Stepwise mutation of a minibinder against a YraN family protein

A tryptophan projecting from a leucine-rich helix near the N terminus was the most distinctive residue of the site on the target, a YraN family protein from Phycisphaerae. The site continued across a more polar stretch, rich in arginine, to a pair of loops. All structures described here were models, and every gain, loss or lack of effect was estimated by computation rather than measured.

Target sequence: MKKLKQWLTALQILLFEDINSKKHSPSYRKKLIGKRGEKVAHSYLRKAGWRCIAKNVRFGKDELDILAMTPDERTLVIVEVRSTAIEHKKPEHTIDRAKRTTMLRIAKQLRGHARHHSCLLRVDLVTVCIAQKKPKIEHFRGILQLSQSRSFS

Starting binder, 90 residues: SDEEEDGGLTLEELFVILFDELEEVIKVISSMVLSPKLERLGIKWLKAAIAFAIAYKRAKRGGSKRAARRAYRVMRRAFEEFMEQARREQ

Modelled complex:
Amino acid sequence: MKKLKQWLTALQILLFEDINSKKHSPSYRKKLIGKRGEKVAHSYLRKAGWRCIAKNVRFGKDELDILAMTPDERTLVIVEVRSTAIEHKKPEHTIDRAKRTTMLRIAKQLRGHARHHSCLLRVDLVTVCIAQKKPKIEHFRGILQLSQSRSFS
Amino acid sequence: SDEEEDGGLTLEELFVILFDELEEVIKVISSMVLSPKLERLGIKWLKAAIAFAIAYKRAKRGGSKRAARRAYRVMRRAFEEFMEQARREQ
């Protein structure tokens, strides 16, 4: 333990200026990994025949990652992208309550657009683990119930 | 570029991964009493992480990018060994 802590301290000293740099802050690291994960998810959807309409669309303080159309052109999909450098065995319900609420707000804003184009509206999750030689991608379709929650007064 | 050899990642993205691995290693160290085997694997990762950090900084100043990528792969393998053993002992 004492020897391990000495090596840990040596690494932390070596990284000290990088940790305190704007370019290596925790928030910058999450943003960089997130941008890479979005590129991977975008490529995955295109290869699967999806038409990607827009990326990083803002709705006030809320932001959706990818807005896309299914290959059959029948479903407008809000795609949330979750990226990690470390593989975690998390179920499809790893999106927290606050994020679910944000996604529902965005879906409400897009209801008129979906009707205008005679499309169904859906929310999907794409998870990307990017630290591996080949990115590990999982695609969870229809992670939120929209029609029941939106239909009432 | 060699981005395709490392899953399409840039050297900058590989360096960011070091910090994520460090956070996970600290969590393990803080959450449990380490066996001699797990402590040895932790030191192995720490040495590999130091080597990668040095190789990355040299590559930023015109040094070998290939050497930095090799050091990354050594660090990643050591990380996976440490985490696998930690899971076995939890």

In the starting model, binder helix 3 lay along the target's L4, W7, L11 and L14. Helix 2 ran past target L15, R29 and R36 toward the loops carrying A85, I86 and A131, which helix 4 also reached. Each step introduced a mutation into the template, meaning the best design up to that point, and was judged against it. All mutations were in the binder.

The first step, E5R, reversed the charge of a helix 1 glutamate that only grazed target K133. Computed binding stayed about level, and the starting design remained the template. The arginine brushed target Q132 and K133 without forming a firm interaction. The position was probably too peripheral for its charge to matter.

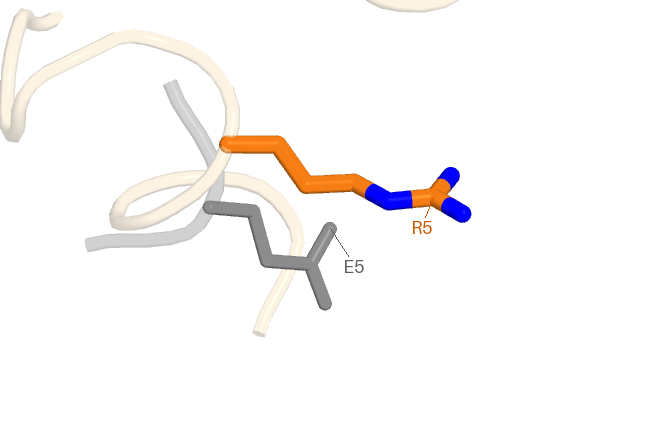
E5R, with no target residue near enough to be drawn; close-ups show the old side chain in gray, the new one in orange and target residues in blue. Dashes in these pictures mark polar contacts in a single prediction; the text counts only contacts that most of the models share.

L46K placed a charged side chain in helix 3, where the leucine had nestled among target L4, W7, L8 and L11. The mutant was predicted to bind more weakly and was dropped. The lysine touched W7 and hydrogen-bonded to its backbone, but no longer met the target leucines. Nearby, binder E39 lost hold of target M1 and L4, and binder I43 of target K3. A hydrogen bond was apparently poor compensation for removing a branched hydrocarbon from so nonpolar a surface.

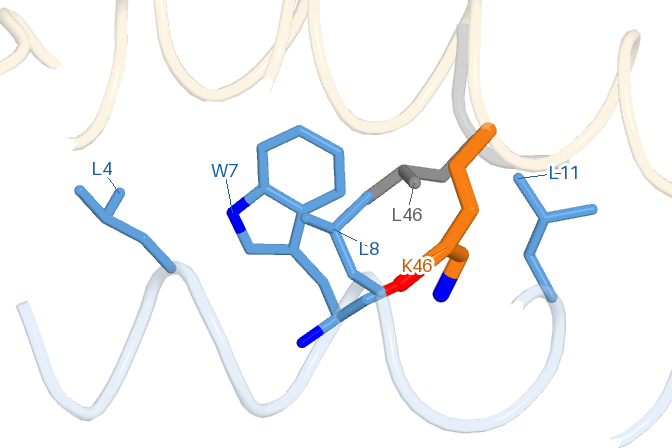
L46K, shown with target L4, W7, L8 and L11.

In helix 2, D20V replaced an aspartate that formed a salt bridge with target R29 and rested against target A85 and I86. This mutation was favored by the calculation and entered the template. Valine gave up the salt bridge but kept the contacts with A85 and I86. Elsewhere, binder I54 reached target L14, while binder I17 left A85. A carboxylate pays to shed its water beside nonpolar groups, so a small hydrophobic residue probably suited this spot better. The salt bridge may also have been dispensable because binder E23 offered R29 another acidic partner.

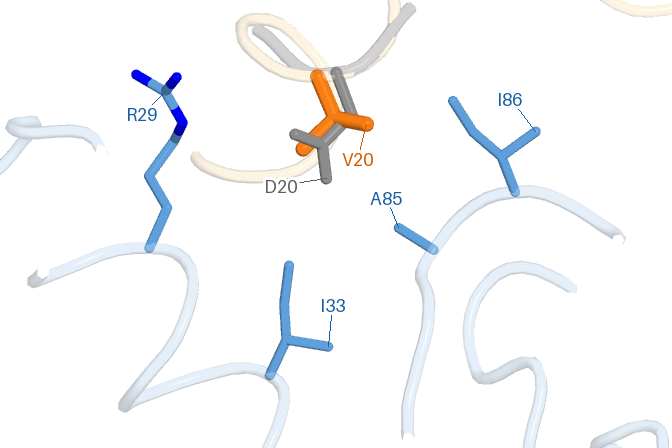
D20V, shown with target R29, I33, A85 and I86.

The next step, T10I, altered a threonine in the loop before helix 2 that had only faint contact with target R36. Computed binding went down, so the threonine stayed. The isoleucine found no lasting partner on the target. Binder V20 lost target A85, although binder G7 and L9 gained contacts with target Q132 and A131, respectively. These shifts did not clearly explain the result. Threonine often caps the start of a helix with its hydroxyl, and losing such a cap was one possible cause.

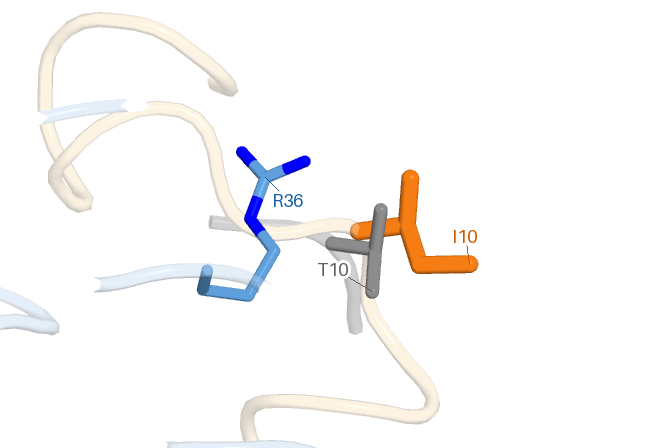
T10I, shown with target R36.

E5A returned to the glutamate at the fringe of target K133, this time shortening it to a methyl group. The change was predicted to be tolerated, with no clear benefit, and was not kept. Alanine made the same glancing contact. With acidic, basic and small neutral residues faring alike, position 5 appeared to contribute little.

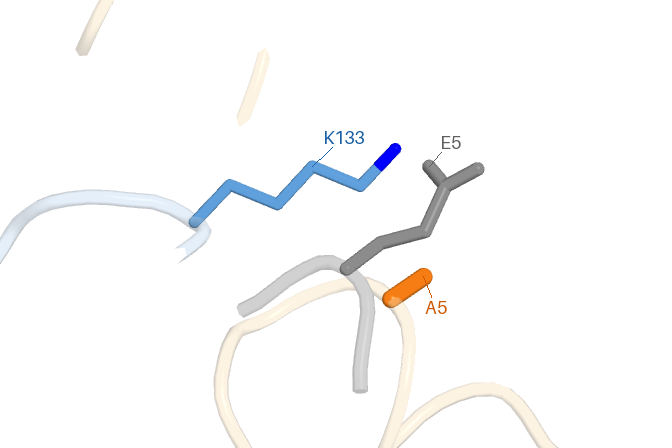
E5A, shown with target K133.

K47F exchanged a helix 3 lysine that lay against target W7 for an aromatic residue. The calculation disfavored it, and the template kept its lysine. Phenylalanine still touched W7, but neighboring contacts disappeared: binder E39 with target L4, binder I43 with W7, and binder A49 with target L11. The flexible lysine chain could presumably drape over the indole, whereas a rigid ring may have disturbed the seating of the helix.

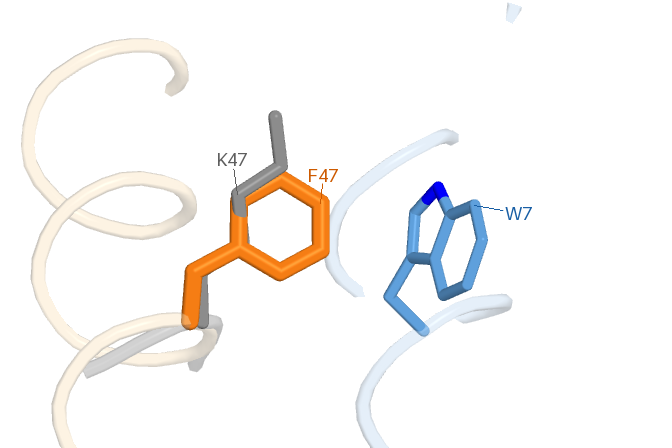
K47F, shown with target W7.

One helical turn away, I43F enlarged an isoleucine that sat against target K3, L4 and W7. This design was predicted to bind worse and was set aside. The ring retained those partners, and binder L18 gained target L15. However, binder E39, K47 and A49 parted from target L4, W7 and L11, respectively. As at position 47, the pattern suggested that a ring near the tryptophan kept its own contacts at the expense of its neighbors.

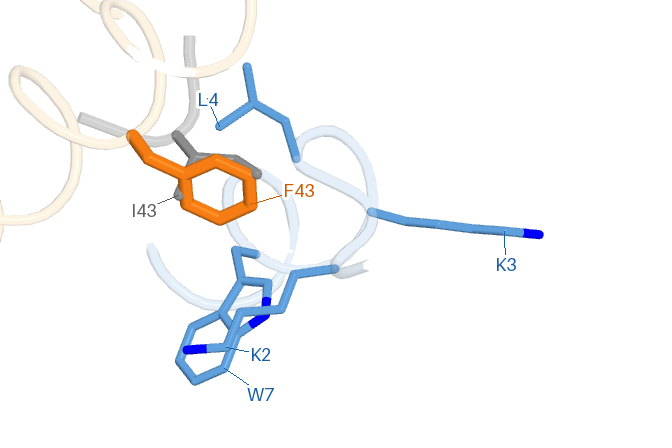
I43F, shown with target K2, K3, L4 and W7.

E21W put a large aromatic residue in place of a helix 2 glutamate that had no persistent contact with the target. The resulting binder was predicted to bind more tightly and became the template, now carrying D20V/E21W. The tryptophan lay against target A131 and hydrogen-bonded to the backbone of target A85. Binder I17 regained A85 and binder L18 met target L15, although binder L46 lost target L11. The indole probably helped by bridging the two target loops, offering a nonpolar face to one and an NH donor to the other from a previously idle position.

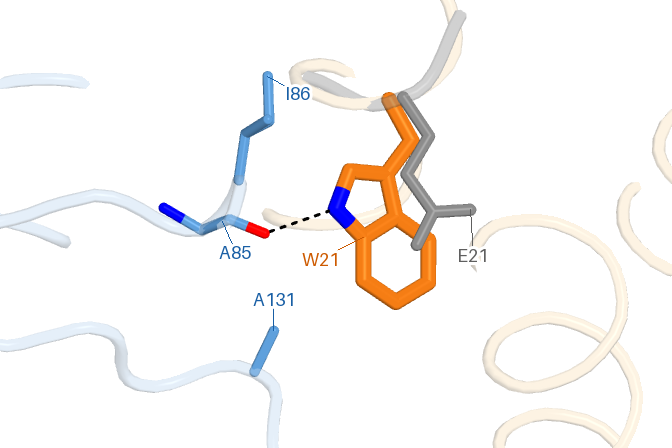
E21W, shown with target A85, I86 and A131.

G7N added a side chain to a loop glycine whose backbone was hydrogen-bonded to that of target K133. Predicted binding was essentially unchanged, and glycine was retained. The asparagine made hydrogen bonds to the backbone of target Q132 and K133 and touched target P135. Such bonds at an exposed edge may have done little more than replace bonds to water.

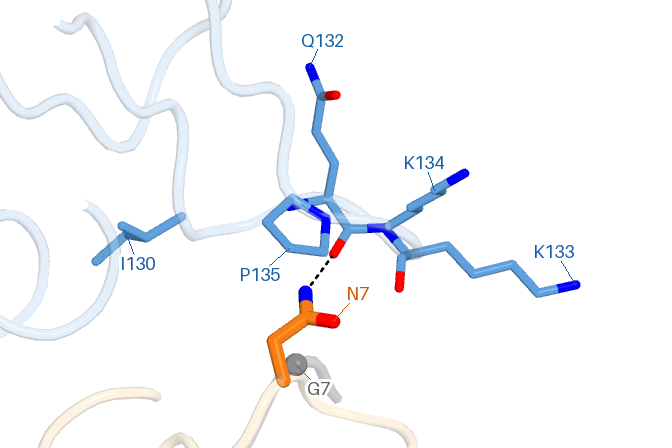
G7N, shown with target I130, Q132, K133, K134 and P135.

In the same loop, L9R replaced a leucine that leaned on target R36 and I130. The substitution was predicted to be damaging and was not carried forward. Arginine stayed against R36 and hydrogen-bonded to the backbone of target I130 and Q132, while binder I50 picked up target A10. It nevertheless lost the nonpolar contact with I130 and brought a positive charge next to R36. Either effect could have outweighed the new hydrogen bonds.

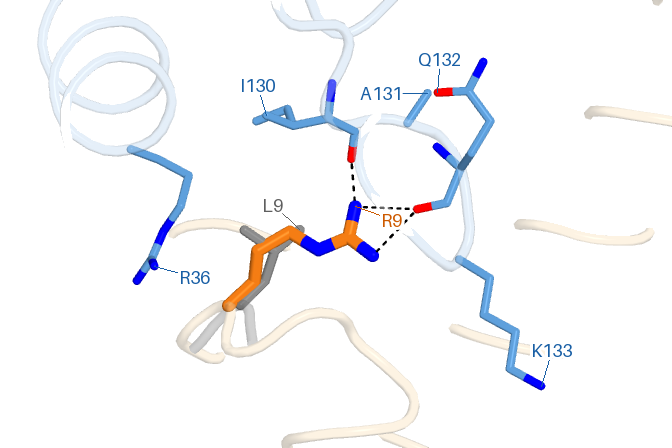
L9R, shown with target R36, I130, A131, Q132 and K133.

K57Y changed a helix 3 lysine that formed a salt bridge with target D18 and a hydrogen bond to the backbone of target L14. The calculation showed no clear preference, leaving the template as it was. Tyrosine hydrogen-bonded to D18 and laid its ring against target L14 and L15. The added nonpolar contact seemed roughly to offset the lost charge pair, and both residues supplied the aspartate with a donor.

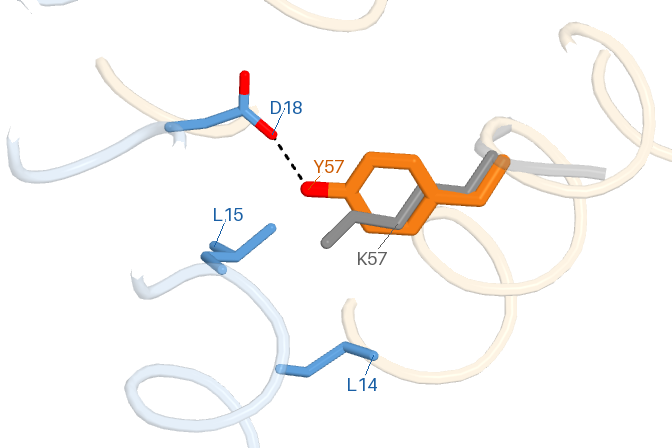
K57Y, shown with target L14, L15 and D18.

Earlier in that helix, E39L removed a glutamate that hydrogen-bonded to the backbone of target M1 and touched target L4. The mutant was predicted to bind about as well as the template and was not adopted. Leucine kept the L4 contact without the hydrogen bond, and farther off binder F19 lost target H24. The bond to the target's chain end was therefore probably of modest value, or was balanced by leucine's better match to L4.

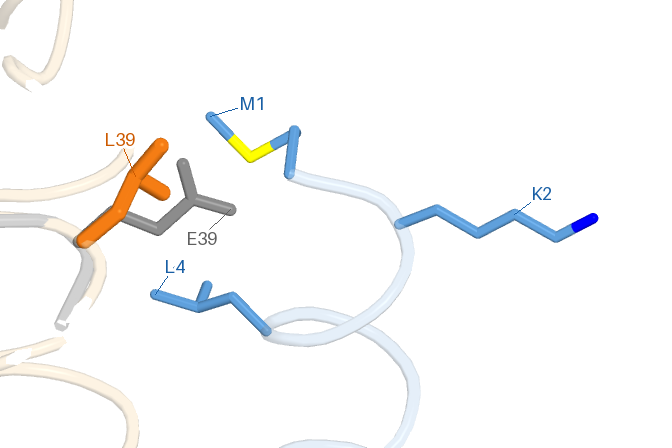
E39L, shown with target M1, K2 and L4.

F19L trimmed a helix 2 phenylalanine that contacted target L15, I19, H24 and R29. Computed binding went up, and the mutation joined D20V/E21W in the template. Leucine touched only H24 and R29, but binder E12 gained a hydrogen bond to H24, and binder K57 settled against target L14. The smaller side chain may have relieved crowding and let the surrounding residues fit more closely. Its own reduced contacts did not account for the gain.

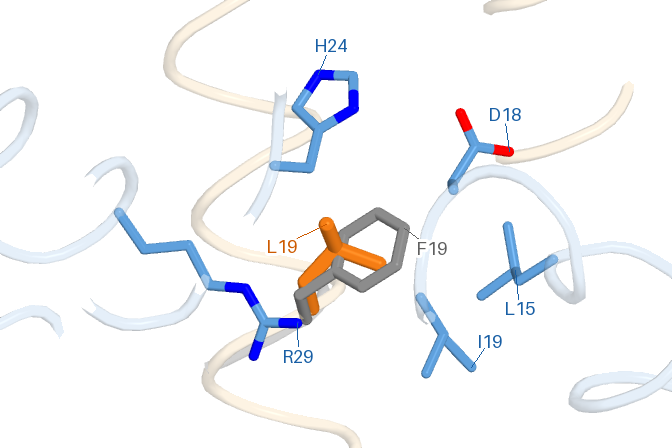
F19L, shown with target L15, D18, I19, H24 and R29.

R87E reversed the charge of a helix 4 arginine that hydrogen-bonded to the backbone of target E87. The swap was predicted to be neutral, and the arginine stayed. The new glutamate turned to target K89, lying against it and forming a salt bridge. One exposed polar interaction had apparently been traded for another of similar worth.

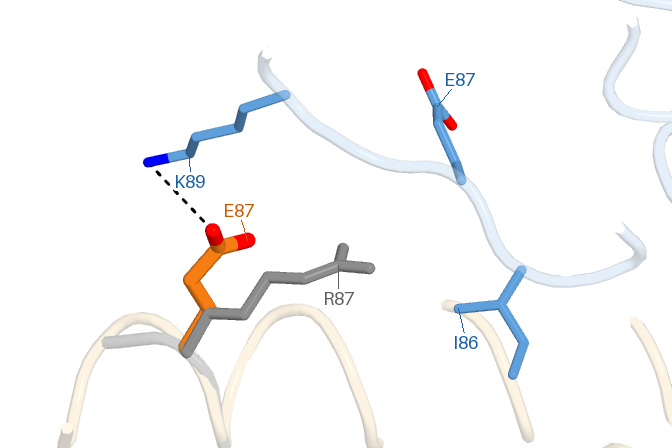
R87E, shown with target I86, E87 and K89.

G8A added a methyl group to a loop glycine that hydrogen-bonded through its backbone to target R36. Computed binding hardly moved, and the template was unchanged. Alanine preserved the bond, as was reasonable for an interaction needing no side chain. Binder I17 lost target A131 and binder V20 lost target A85, without evident cost.

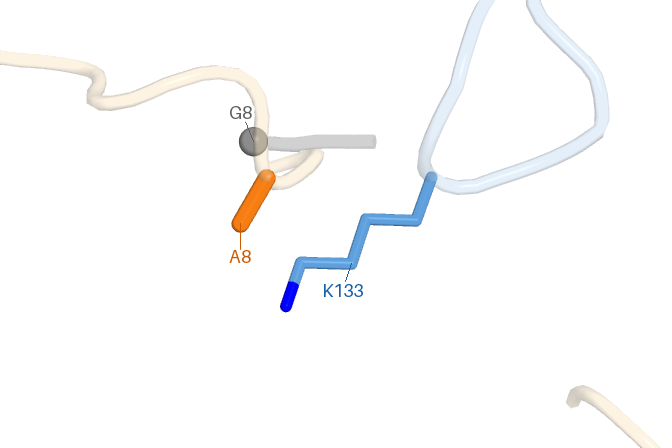
G8A, shown with target K133.

D6N neutralized a helix 1 aspartate that only skimmed target K133. It was predicted to be tolerated without advantage and was not kept. Asparagine remained just as marginal. Binder F79 and E80 gained contacts with target I86 and Q132, respectively, while binder I17, V20 and R76 lost theirs with target A131, A85 and K133. Like its neighbor at position 5, this residue seemed too remote for its charge to count.

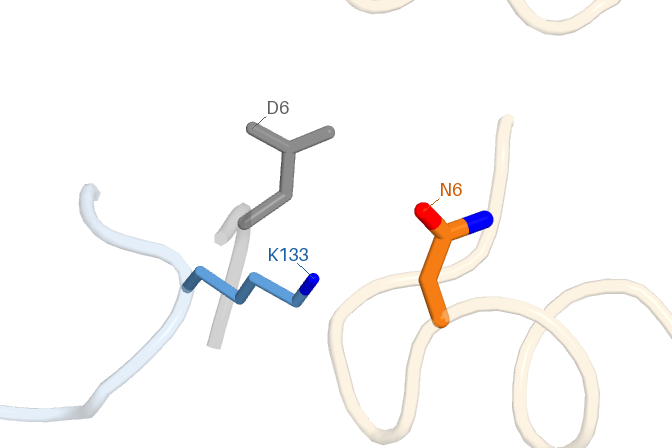
D6N, shown with target K133, with the old binder superimposed on the new pose.

The best design overall carried F19L/D20V/E21W, at consecutive positions in helix 2. It was predicted to bind far better than the starting design, and its interface was modelled with confidence.

Final binder: SDEEEDGGLTLEELFVILLVWLEEVIKVISSMVLSPKLERLGIKWLKAAIAFAIAYKRAKRGGSKRAARRAYRVMRRAFEEFMEQARREQ

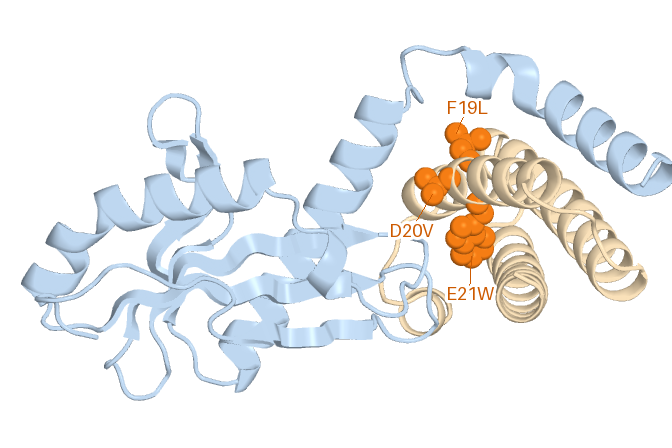
The whole final complex, with the target in pale blue, the binder in pale orange and the side chains that differ from the start as orange spheres.

Taken together, the predictions favored a binder that covered the target's N-terminal helix with closely fitting side chains and engaged its two loops from helix 2. Around target W7, they preferred the branched aliphatic I43 and L46 and the flexible K47 of the binder, and disfavored phenylalanine at 43 or 47 and lysine at 46. In helix 2, they favored leucine over phenylalanine at 19, a small nonpolar residue at 20 against target A85 and I86, and a tryptophan at 21 able to reach both A131 and the A85 backbone. In the preceding binder loop, L9 was preferred to arginine beside target R36 and I130, and T10 to isoleucine.

The final model also paired binder E13 with target R36 and binder E23 with target R29, although neither position was tested. Binder position 57 accepted lysine or tyrosine as a partner for target D18, and positions 5 to 8, 39 and 87 tolerated the substitutions tried. The calculations argued against adding rings beside the target tryptophan, and against trading a well-placed leucine for a charged residue, even one that made new hydrogen bonds.